# Fitting a minibinder to the loops and strands of a DUF2141 protein

A leucine on a loop was the most distinctive residue of this site, with side chains from two binder helices gathered around it. It belonged to the target, a DUF2141 domain-containing protein from Novosphingobium, whose partner was a 70-residue minibinder. Every structure and outcome here was predicted, and none was measured.

Target sequence: MTLPRRIRAAAAAVLALAGSGLFASSAQAAPNCAGPASDTWINIVVDGVRNGNGLIAVTLYEDDSRKFLVKHGSLYVGRVDAAAPETRMCLFVPRPGVYAIAVYHDEDASGKINRSGVLGIPTEGFGFSNNPPTIASLPAFRSVRISIPRSNLSTRIHLKYP

Starting binder sequence: FEELERALEEEFAKSDDEEAEEILEEIRRAYRRARRRGASRELRRFLKRLVIEFSRALSMRKAFSYMQNQ

Computed backbone of the complex, before any changes:
Amino acid sequence: MTLPRRIRAAAAAVLALAGSGLFASSAQAAPNCAGPASDTWINIVVDGVRNGNGLIAVTLYEDDSRKFLVKHGSLYVGRVDAAAPETRMCLFVPRPGVYAIAVYHDEDASGKINRSGVLGIPTEGFGFSNNPPTIASLPAFRSVRISIPRSNLSTRIHLKYP
Amino acid sequence: FEELERALEEEFAKSDDEEAEEILEEIRRAYRRARRRGASRELRRFLKRLVIEFSRALSMRKAFSYMQNQ
Repeated sequence: MTLPRRIRAAAAAVLALAGSGLFASSAQAAPNCAGPASDTWINIVVDGVRNGNGLIAVTLYEDDSRKFLVKHGSLYVGRVDAAAPETRMCLFVPRPGVYAIAVYHDEDASGKINRSGVLGIPTEGFGFSNNPPTIASLPAFRSVRISIPRSNLSTRIHLKYP
Repeated sequence: FEELERALEEEFAKSDDEEAEEILEEIRRAYRRARRRGASRELRRFLKRLVIEFSRALSMRKAFSYMQNQ
């Protein structure tokens, strides 16, 4: 018992239409986030970006105050092309939990601070998770801790230029 | 004092972190010497202010460098 050619052709046409439905499945492809791939990511909108020059560096910290803003203290740094007035990216996190996020606008894409400000303090933009005040100093770790209990959450970080 | 402070600020700003650390240590030595010799209150206050300001600035520069680099 062999199926007639017309039935096989109709089955192929049905599979082609089912393939059109799989186009919606391809829209669910894994996100192209920064960092080591995992099952958990957070989407970040960096706003207040004054120009599209250079890179936005986005840095992930684990929940350990001793590692915040110190040499080798970050889990990783993600970099994307700067876009004004907003730059969008996402970060993989190793697991659901608490983290801190720092943002820096590296306007010349040098990977180095611009020492143009008073006493060599940079004039480039920066920001942190939870958007704490930074007028007088860099924030304390407790003010930048953000809970990421599940994947695909979003946070907005305001870039400030000194 | 203003001319000295401006000169130190300019040199500190263009220095890398290792050079800036050396500048800061020289200011600290000058402050300790001024205290040991009983220098004027004005000089001691000036040097202490420089130590505080330059130390804070270097700490901030390092933090910004570390936050965008691993």

That leucine was target Leu119. Beside it, target Arg115 hydrogen-bonded to the binder's backbone at the end of helix 1. Helix 3 ran past target Ile121 and Pro122 toward strands bearing target Tyr104, Phe126 and Phe128, and ended in a short polar tail.

Below, residues belong to the binder unless marked as the target's. Each mutant was made from, and compared with, the best design so far, called the working design.

## Helix 3 and its polar tail

The first mutant was Arg61Trp + Gln68Glu + Gln70Thr. Arg61 had lain against target Ile113, Gly120 and Ile121 and hydrogen-bonded to the backbone of target Leu119. Gln68 had touched target Tyr104 and Arg79, and Gln70 had bonded to target His72, Ser74 and Leu75. The calculation strongly disfavored this mutant. It gave no reliable pose, so the damage could not be traced to particular contacts.

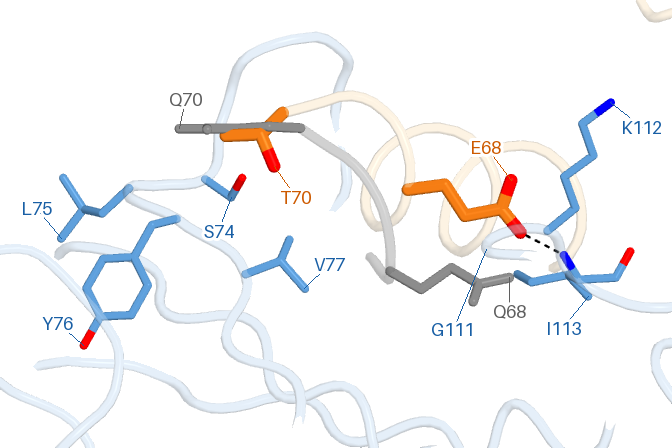
Gln68Glu + Gln70Thr, with old side chains gray, new ones orange, and target residues, including Ser74, Leu75 and Ile113, blue. In every panel, a dashed line is a polar contact in that particular model; the text goes by what most predictions agree on, which may be fewer bonds.

Ala13Leu + Ala57Leu + Gln70Arg changed the tail and enlarged two alanines that had rested on target Leu119. It was heavily disfavored, and the binder could not be placed with confidence. An alanine at an interface often marks a close approach, so crowding was one possible cause.

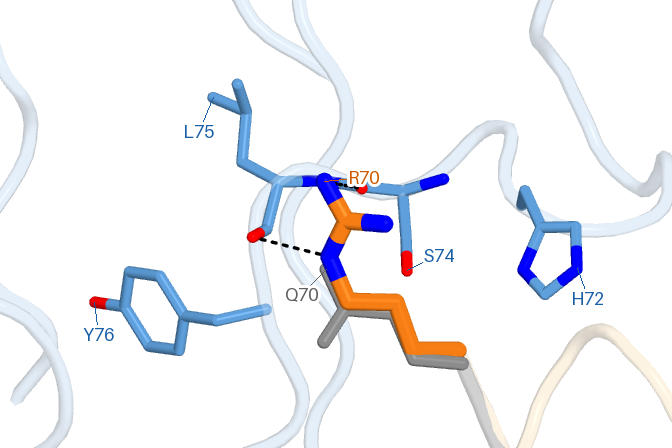
Gln70Arg beside target His72, Ser74, Leu75 and Tyr76.

Arg61Trp + Phe64Asp + Gln70Phe revisited two positions and replaced Phe64, whose ring had sat among target Tyr104, Pro122, Phe126 and Leu138. The calculation disfavored it by a wide margin, leaving no trustworthy pose. Burying a carboxylate among nonpolar groups is usually costly, though the other mutations may have mattered as much.

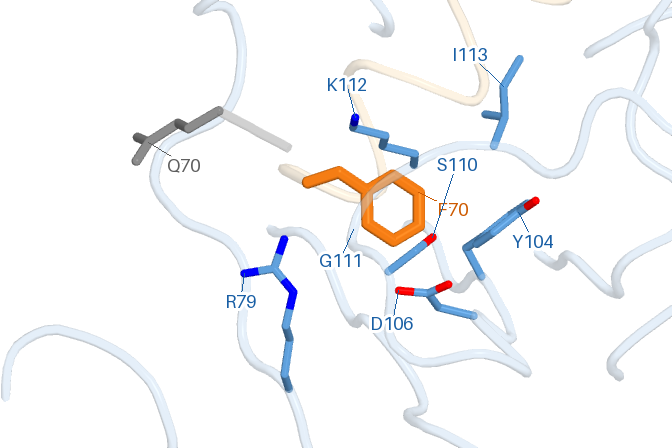
Gln70Phe, laid onto the earlier design's pose, with target Arg79, Tyr104 and Asp106.

In Lys14Tyr + Phe54Ala + Tyr66Leu, the old residues had met different patches: the Lys14 backbone bonded to target Arg115, Phe54 touched target Leu119, and Tyr66 lay along target Leu69, Val70 and Lys71. This too was strongly disfavored. The pose was uncertain, and lost aromatic packing was only a plausible explanation.

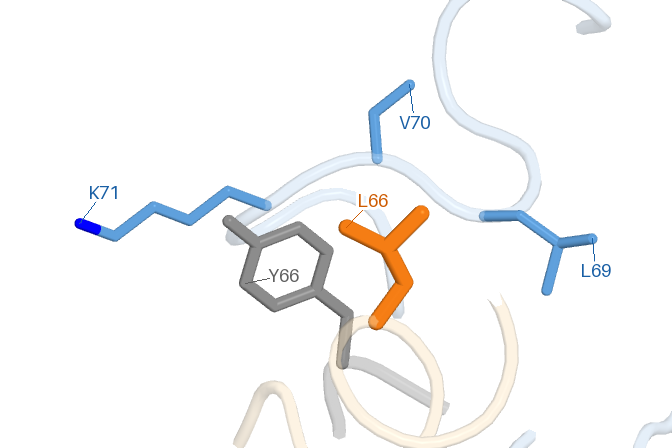
Tyr66Leu against target Leu69, Val70 and Lys71.

Phe54Arg + Ser65Val + Asn69His replaced the ring on target Leu119, a serine that grazed target Ile113, and an asparagine bonded to target Arg79 and Gly111. The calculation was essentially indifferent, and the starting design stayed. Arg54 still leaned on target Leu119, probably through its long hydrocarbon stem, and Val65 settled against target Ile113. His69 kept the bond to target Gly111 but not to target Arg79, so gains and losses may have cancelled.

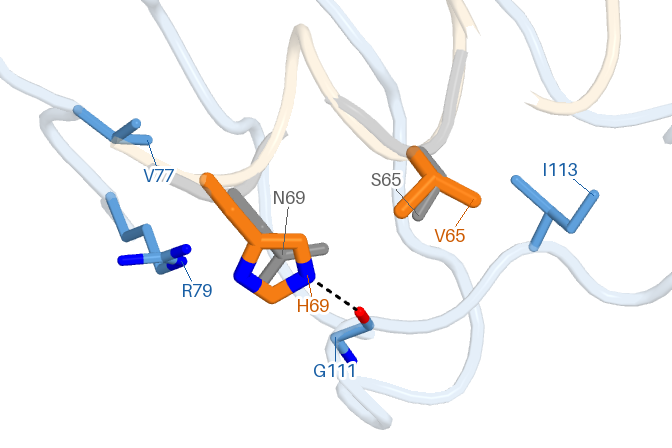
Asn69His + Ser65Val near target Val77, Arg79, Gly111 and Ile113.

## The strand surface around target Tyr104

Ser15Asp + Asp16Glu + Met67Val altered two loop residues beside target Arg115 and a methionine that reached target Leu69, Ala102, Tyr104 and Phe128. It was disfavored by the calculation. Glu16 gained a salt bridge to target Arg115, but Val67 retained only target Ala102 as a packing partner. The short, branched valine probably left a gap that the new charge pair could not offset.

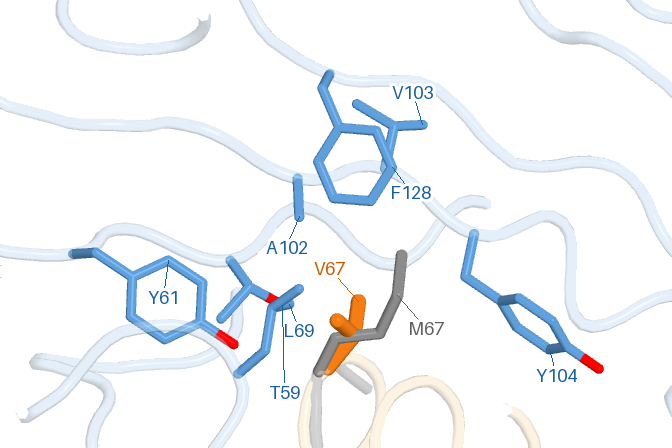
Met67Val among target Thr59, Leu69, Ala102, Tyr104 and Phe128.

Next came Ser15Val + Ser65Asn + Gln68Leu. The Ser15 backbone had bonded to target Arg115, Ser65 had scarcely reached target Ile113, and Gln68 had rested on target Tyr104. The calculation favored this mutant, and it became the working design. Val15 kept the backbone bond, while Asn65 both packed against target Ile113 and hydrogen-bonded to its backbone. Leu68 spread across target Tyr104, Asp106, Gly111 and Lys112. A closer fit along this loop probably helped, although no single mutation could be credited.

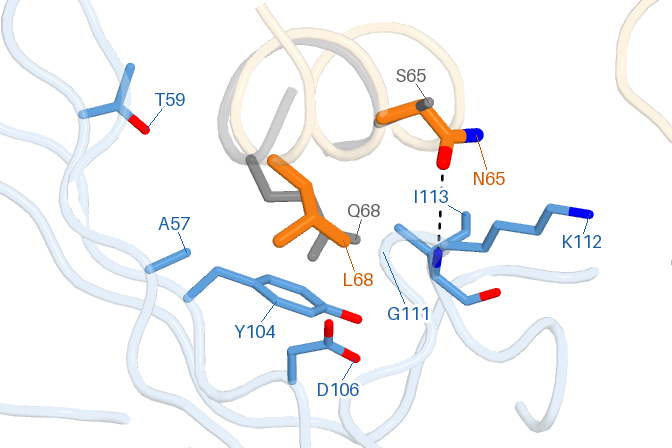
Gln68Leu + Ser65Asn with target Tyr104, Asp106, Gly111, Lys112 and Ile113.

Glu9Tyr + Ser59Glu + Phe64Ile changed a neighbor of target Leu119, a serine without a lasting partner, and the ring beside target Pro122 and Phe126. The combination was disfavored. Tyr9 added target Val118, and Ile64 traded target Leu138 for Ile113, while Ala13 and Asn65 lost their hydrogen bonds to the target. Isoleucine branches close to the backbone and may have nudged the target loop aside.

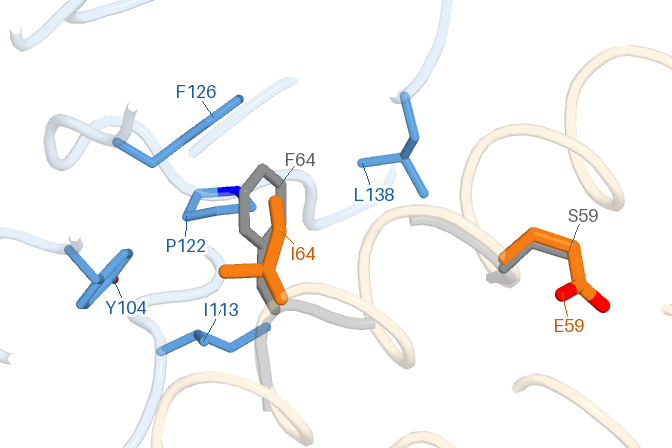
Phe64Ile + Ser59Glu with target Tyr104, Ile113, Pro122, Phe126 and Leu138.

Phe64Ile + Asn69Gln + Gln70Asn paired the same ring replacement with a swap of the tail amides. Asn69 had bonded to target Gly111, and Gln70 to the backbone of target Val70, His72 and Gly73. Again the calculation disfavored the mutant. Ile64 kept the ring's partners and added target Ile113, but Gln69 lost its bond to target Gly111, and Ala13 its bond to target Arg115. The shape at position 64 may have mattered more than the extent of its contacts.

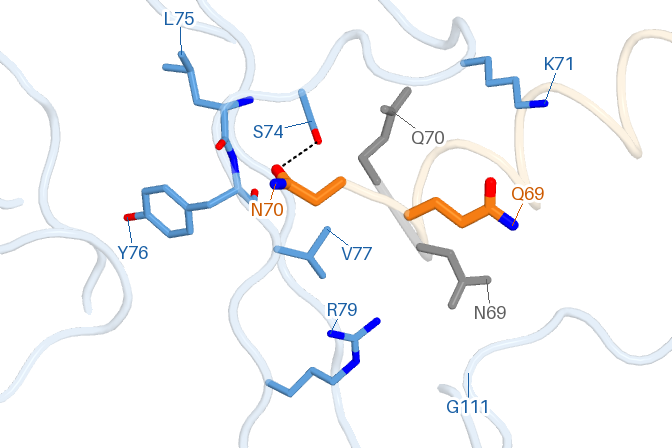
Gln70Asn + Asn69Gln near target Ser74, Val77, Arg79 and Gly111.

## The target loops flanking helix 3

Phe54Ala + Ala63Val + Tyr66Glu involved Phe54 on target Leu119, Ala63 at the fringe of target Leu69 and Leu138, and Tyr66 on target Val70 and Lys71. The calculation came down heavily against it and yielded no dependable pose. As in the earlier mutant lacking both rings, their separate contributions could not be untangled.

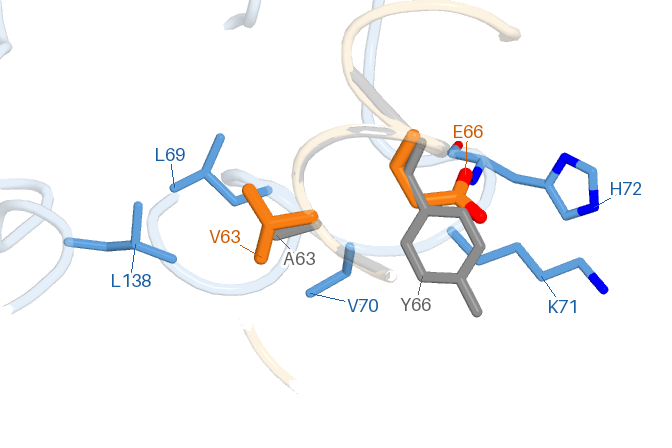
Tyr66Glu + Ala63Val with target Leu69, Val70, Lys71 and Leu138.

Phe12Met + Phe54Ser + Gln70Asn replaced both phenylalanines around target Leu119 and shortened the tail residue beside target His72. This mutant was disfavored. Met12 still touched target Leu119, but Ser54 hardly did, and Ala13 no longer packed there. Asn70 was well hydrogen-bonded, which suggested that the looser enclosure of the leucine was the problem.

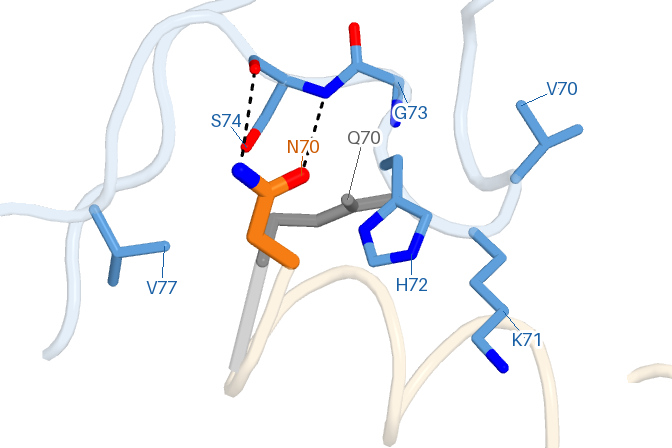
Gln70Asn beside target Lys71, His72, Gly73 and Ser74.

Phe12Ser + Phe54Asn + Arg61Met made the same two positions polar and removed the arginine bonded to the backbone of target Leu119. It was strongly disfavored by the calculation. Ser12 found backbone bonds to target Gly117 and Leu119, but Glu9 and Ala13 lost their hold on that leucine. Met61 lay broadly along the loop without arginine's hydrogen bond. The rearranged contacts were apparently a poor substitute for the originals.

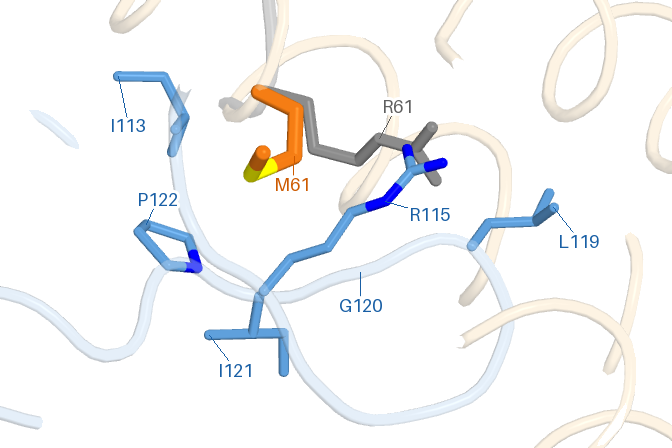
Arg61Met along target Ile113, Arg115, Leu119, Gly120, Ile121 and Pro122.

Phe54Met + Asn65Phe + Asn69Tyr changed a partner of target Leu119 and the asparagines bonded to target Ile113 and Gly111. The calculation sharply disfavored the set. Met54 only brushed the leucine, and although Tyr69 bonded to target Gly111 and Lys112, Ala13 and Lys14 lost their bonds to target Arg115. Phe65 still touched target Ile113, but its ring could not replace the amide's hydrogen bond, a likely part of the cost.

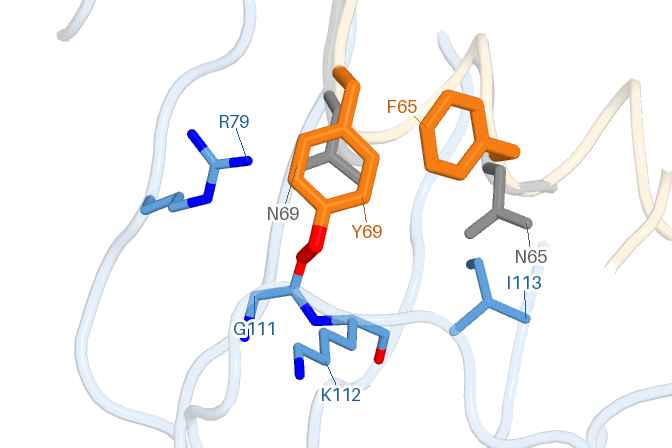
Asn69Tyr + Asn65Phe with target Arg79, Gly111, Lys112 and Ile113.

Arg61Gln + Ala63Leu + Leu68Val shortened the arginine lying on target Ile113 and Gly120, enlarged the alanine near target Leu138, and trimmed the leucine on target Tyr104. It was disfavored by a large margin. No pose was secure enough to interpret, though lost reach and added crowding were both possible.

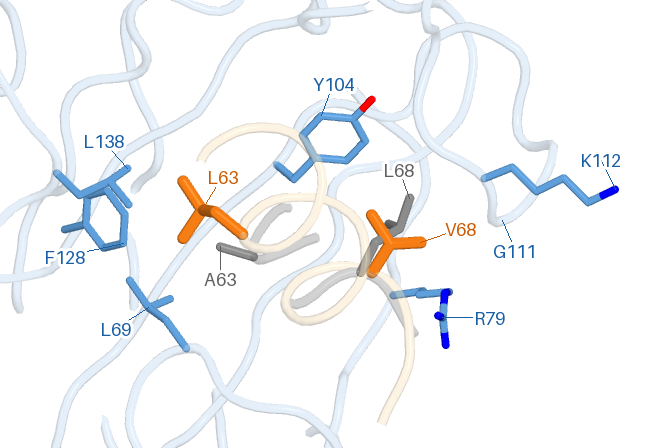
Leu68Val + Ala63Leu with target Leu69, Tyr104, Gly111 and Leu138.

In Val15Trp + Ala57Leu + Gln70Thr, the old residues had met target Arg115, target Leu119 and Ile121, and the loop around target His72, respectively. The calculation strongly disfavored it. Leu57 kept alanine's partners, yet Phe54 came off target Leu119, and Ala13 and Lys14 lost their bonds to target Arg115. Extra bulk at position 57 or 15 may have wedged the surfaces apart.

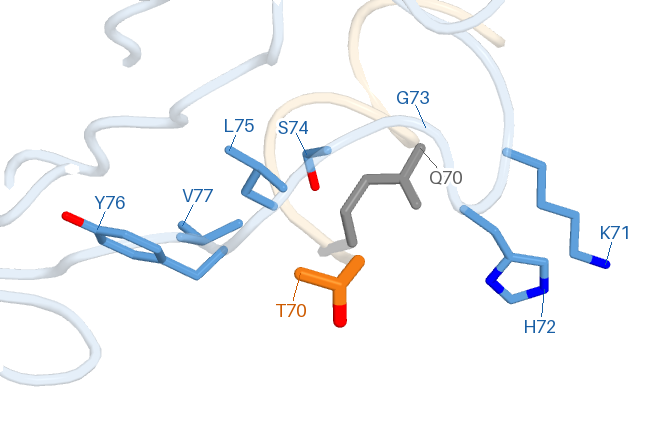
Gln70Thr near target His72, Ser74 and Tyr76.

Lys14Asp + Met60Phe + Arg61Phe replaced a backbone partner of target Arg115, a methionine on target Ile121 and Leu138, and the arginine bonded to target Leu119. This mutant was also heavily disfavored. Asp14 had no persistent contact, Phe60 shifted to target Ser137, and Phe61 lay against target Arg115 without the hydrogen bond. Rigid rings probably could not follow the surface as the flexible chains had.

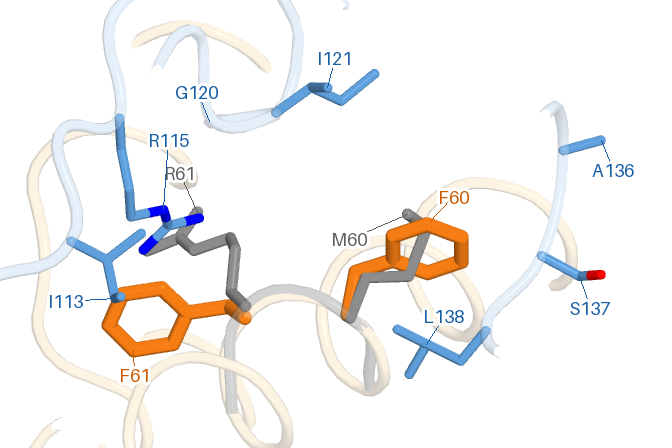
Arg61Phe + Met60Phe with target Arg115, Ile121, Ser137 and Leu138.

## The patch around target Pro122 and Ile113

Phe64Leu + Asn69Gln + Gln70Asn changed the ring among target Tyr104, Pro122, Phe126 and Leu138, along with the tail amides bonded to target Gly111 and the target His72 loop. Favored by the calculation, it became the working design. Leu64 kept those partners except target Tyr104, Gln69 bonded to target Gly111, and Asn70 bonded to target Ser74.

This mutant differed from the disfavored Phe64Ile + Asn69Gln + Gln70Asn only at position 64, which isolated the advantage of leucine over isoleucine, though not over phenylalanine. Leucine branches farther from the backbone, which probably suited both the helix and the pocket.

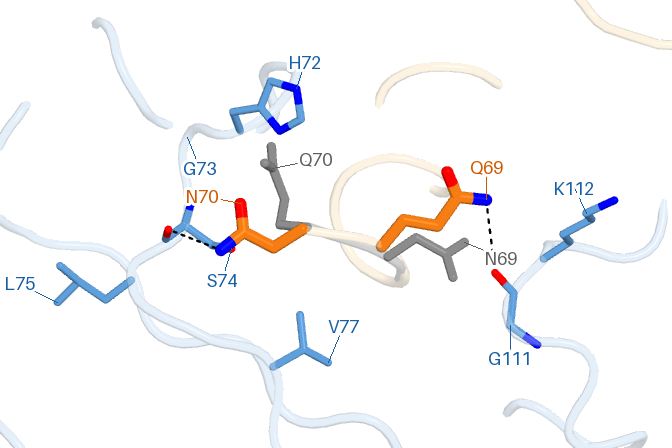
Gln70Asn + Asn69Gln with target His72, Ser74, Gly111 and Lys112.

Phe12Met + Arg56Lys + Asn65Ser altered a ring on target Leu119, an arginine with no regular target partner, and the asparagine bonded to target Ile113. The calculation disfavored it. Met12 stayed on the leucine and Lys56 remained unengaged, but Ser65 lost the hydrogen bond and Leu68 slipped off target Gly111. Serine was probably too short, though the missing ring may also have counted.

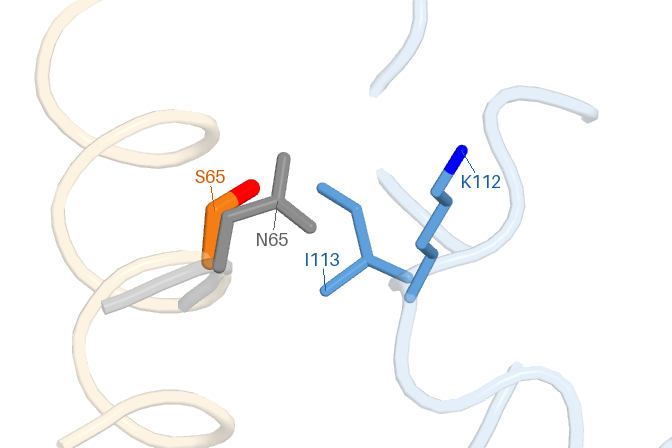
Asn65Ser beside target Lys112 and Ile113.

Val15Ala + Leu64Ile + Asn65Asp changed residues that had contacted target Arg115, Pro122 and Ile113, respectively. It was strongly disfavored by the calculation. Positions 14 and 15 lost their backbone bonds to target Arg115, and Ile64 again leaned on target Ile113. Asp65 gained a salt bridge to target Arg115 but lost the bond to the target Ile113 backbone, plausibly because a carboxylate lacks the amide's hydrogen-bond donor.

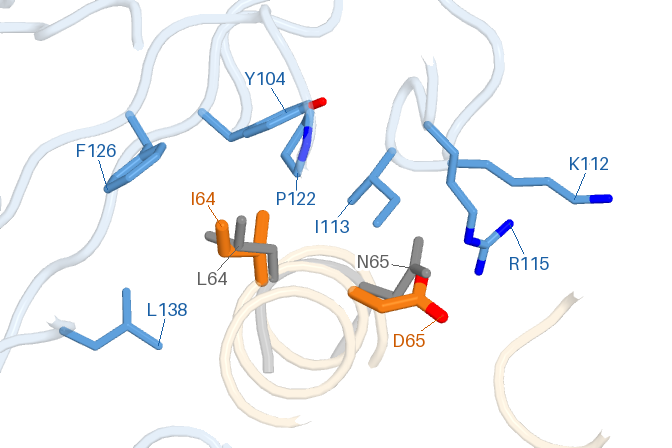
Leu64Ile + Asn65Asp with target Tyr104, Ile113, Arg115, Pro122 and Phe126.

## The interface as a whole

The best design carried Ser15Val + Phe64Leu + Ser65Asn + Gln68Leu + Asn69Gln + Gln70Asn. The calculation strongly favored it over the start, and its interface was predicted with confidence.

Final binder sequence: FEELERALEEEFAKVDDEEAEEILEEIRRAYRRARRRGASRELRRFLKRLVIEFSRALSMRKALNYMLQN

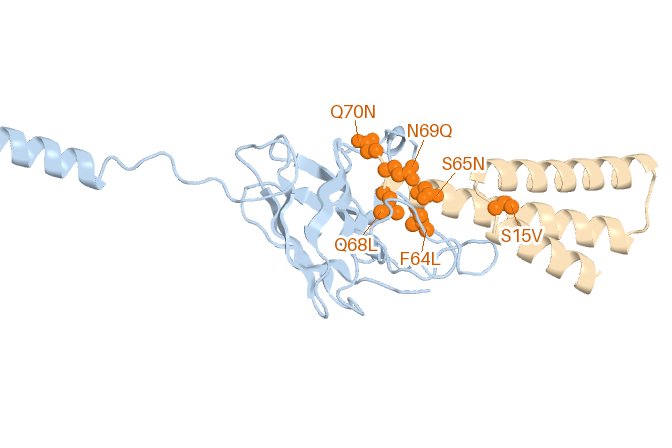
The final complex, with the target pale blue, the binder pale orange, and side chains that differ from the start as orange spheres.

The predictions favored a snug enclosure of target Leu119, with large side chains at 12 and 54 and alanines at 13 and 57. Phenylalanine served at both large positions, although arginine at 54 was tolerated in one combination. Along helix 3, they favored flexible Met60 and Met67, aromatic Tyr66, and leucines at 64 and 68. They also favored polar side chains that reached the target's backbone, notably Arg61 and Asn65, with amides in the tail and the binder backbone at 14 and 15 presented to target Arg115.

Because mutations came in groups, most of the warnings were inferences. The clearest was against isoleucine in place of leucine at 64, and every mutant lacking Arg61 was strongly disfavored. The predictions also argued against small residues at 54, bulk at 57, valine at 67, and loss of the amide at 65. New salt bridges to target Arg115 did not rescue mutants that had given up close packing or backbone hydrogen bonds.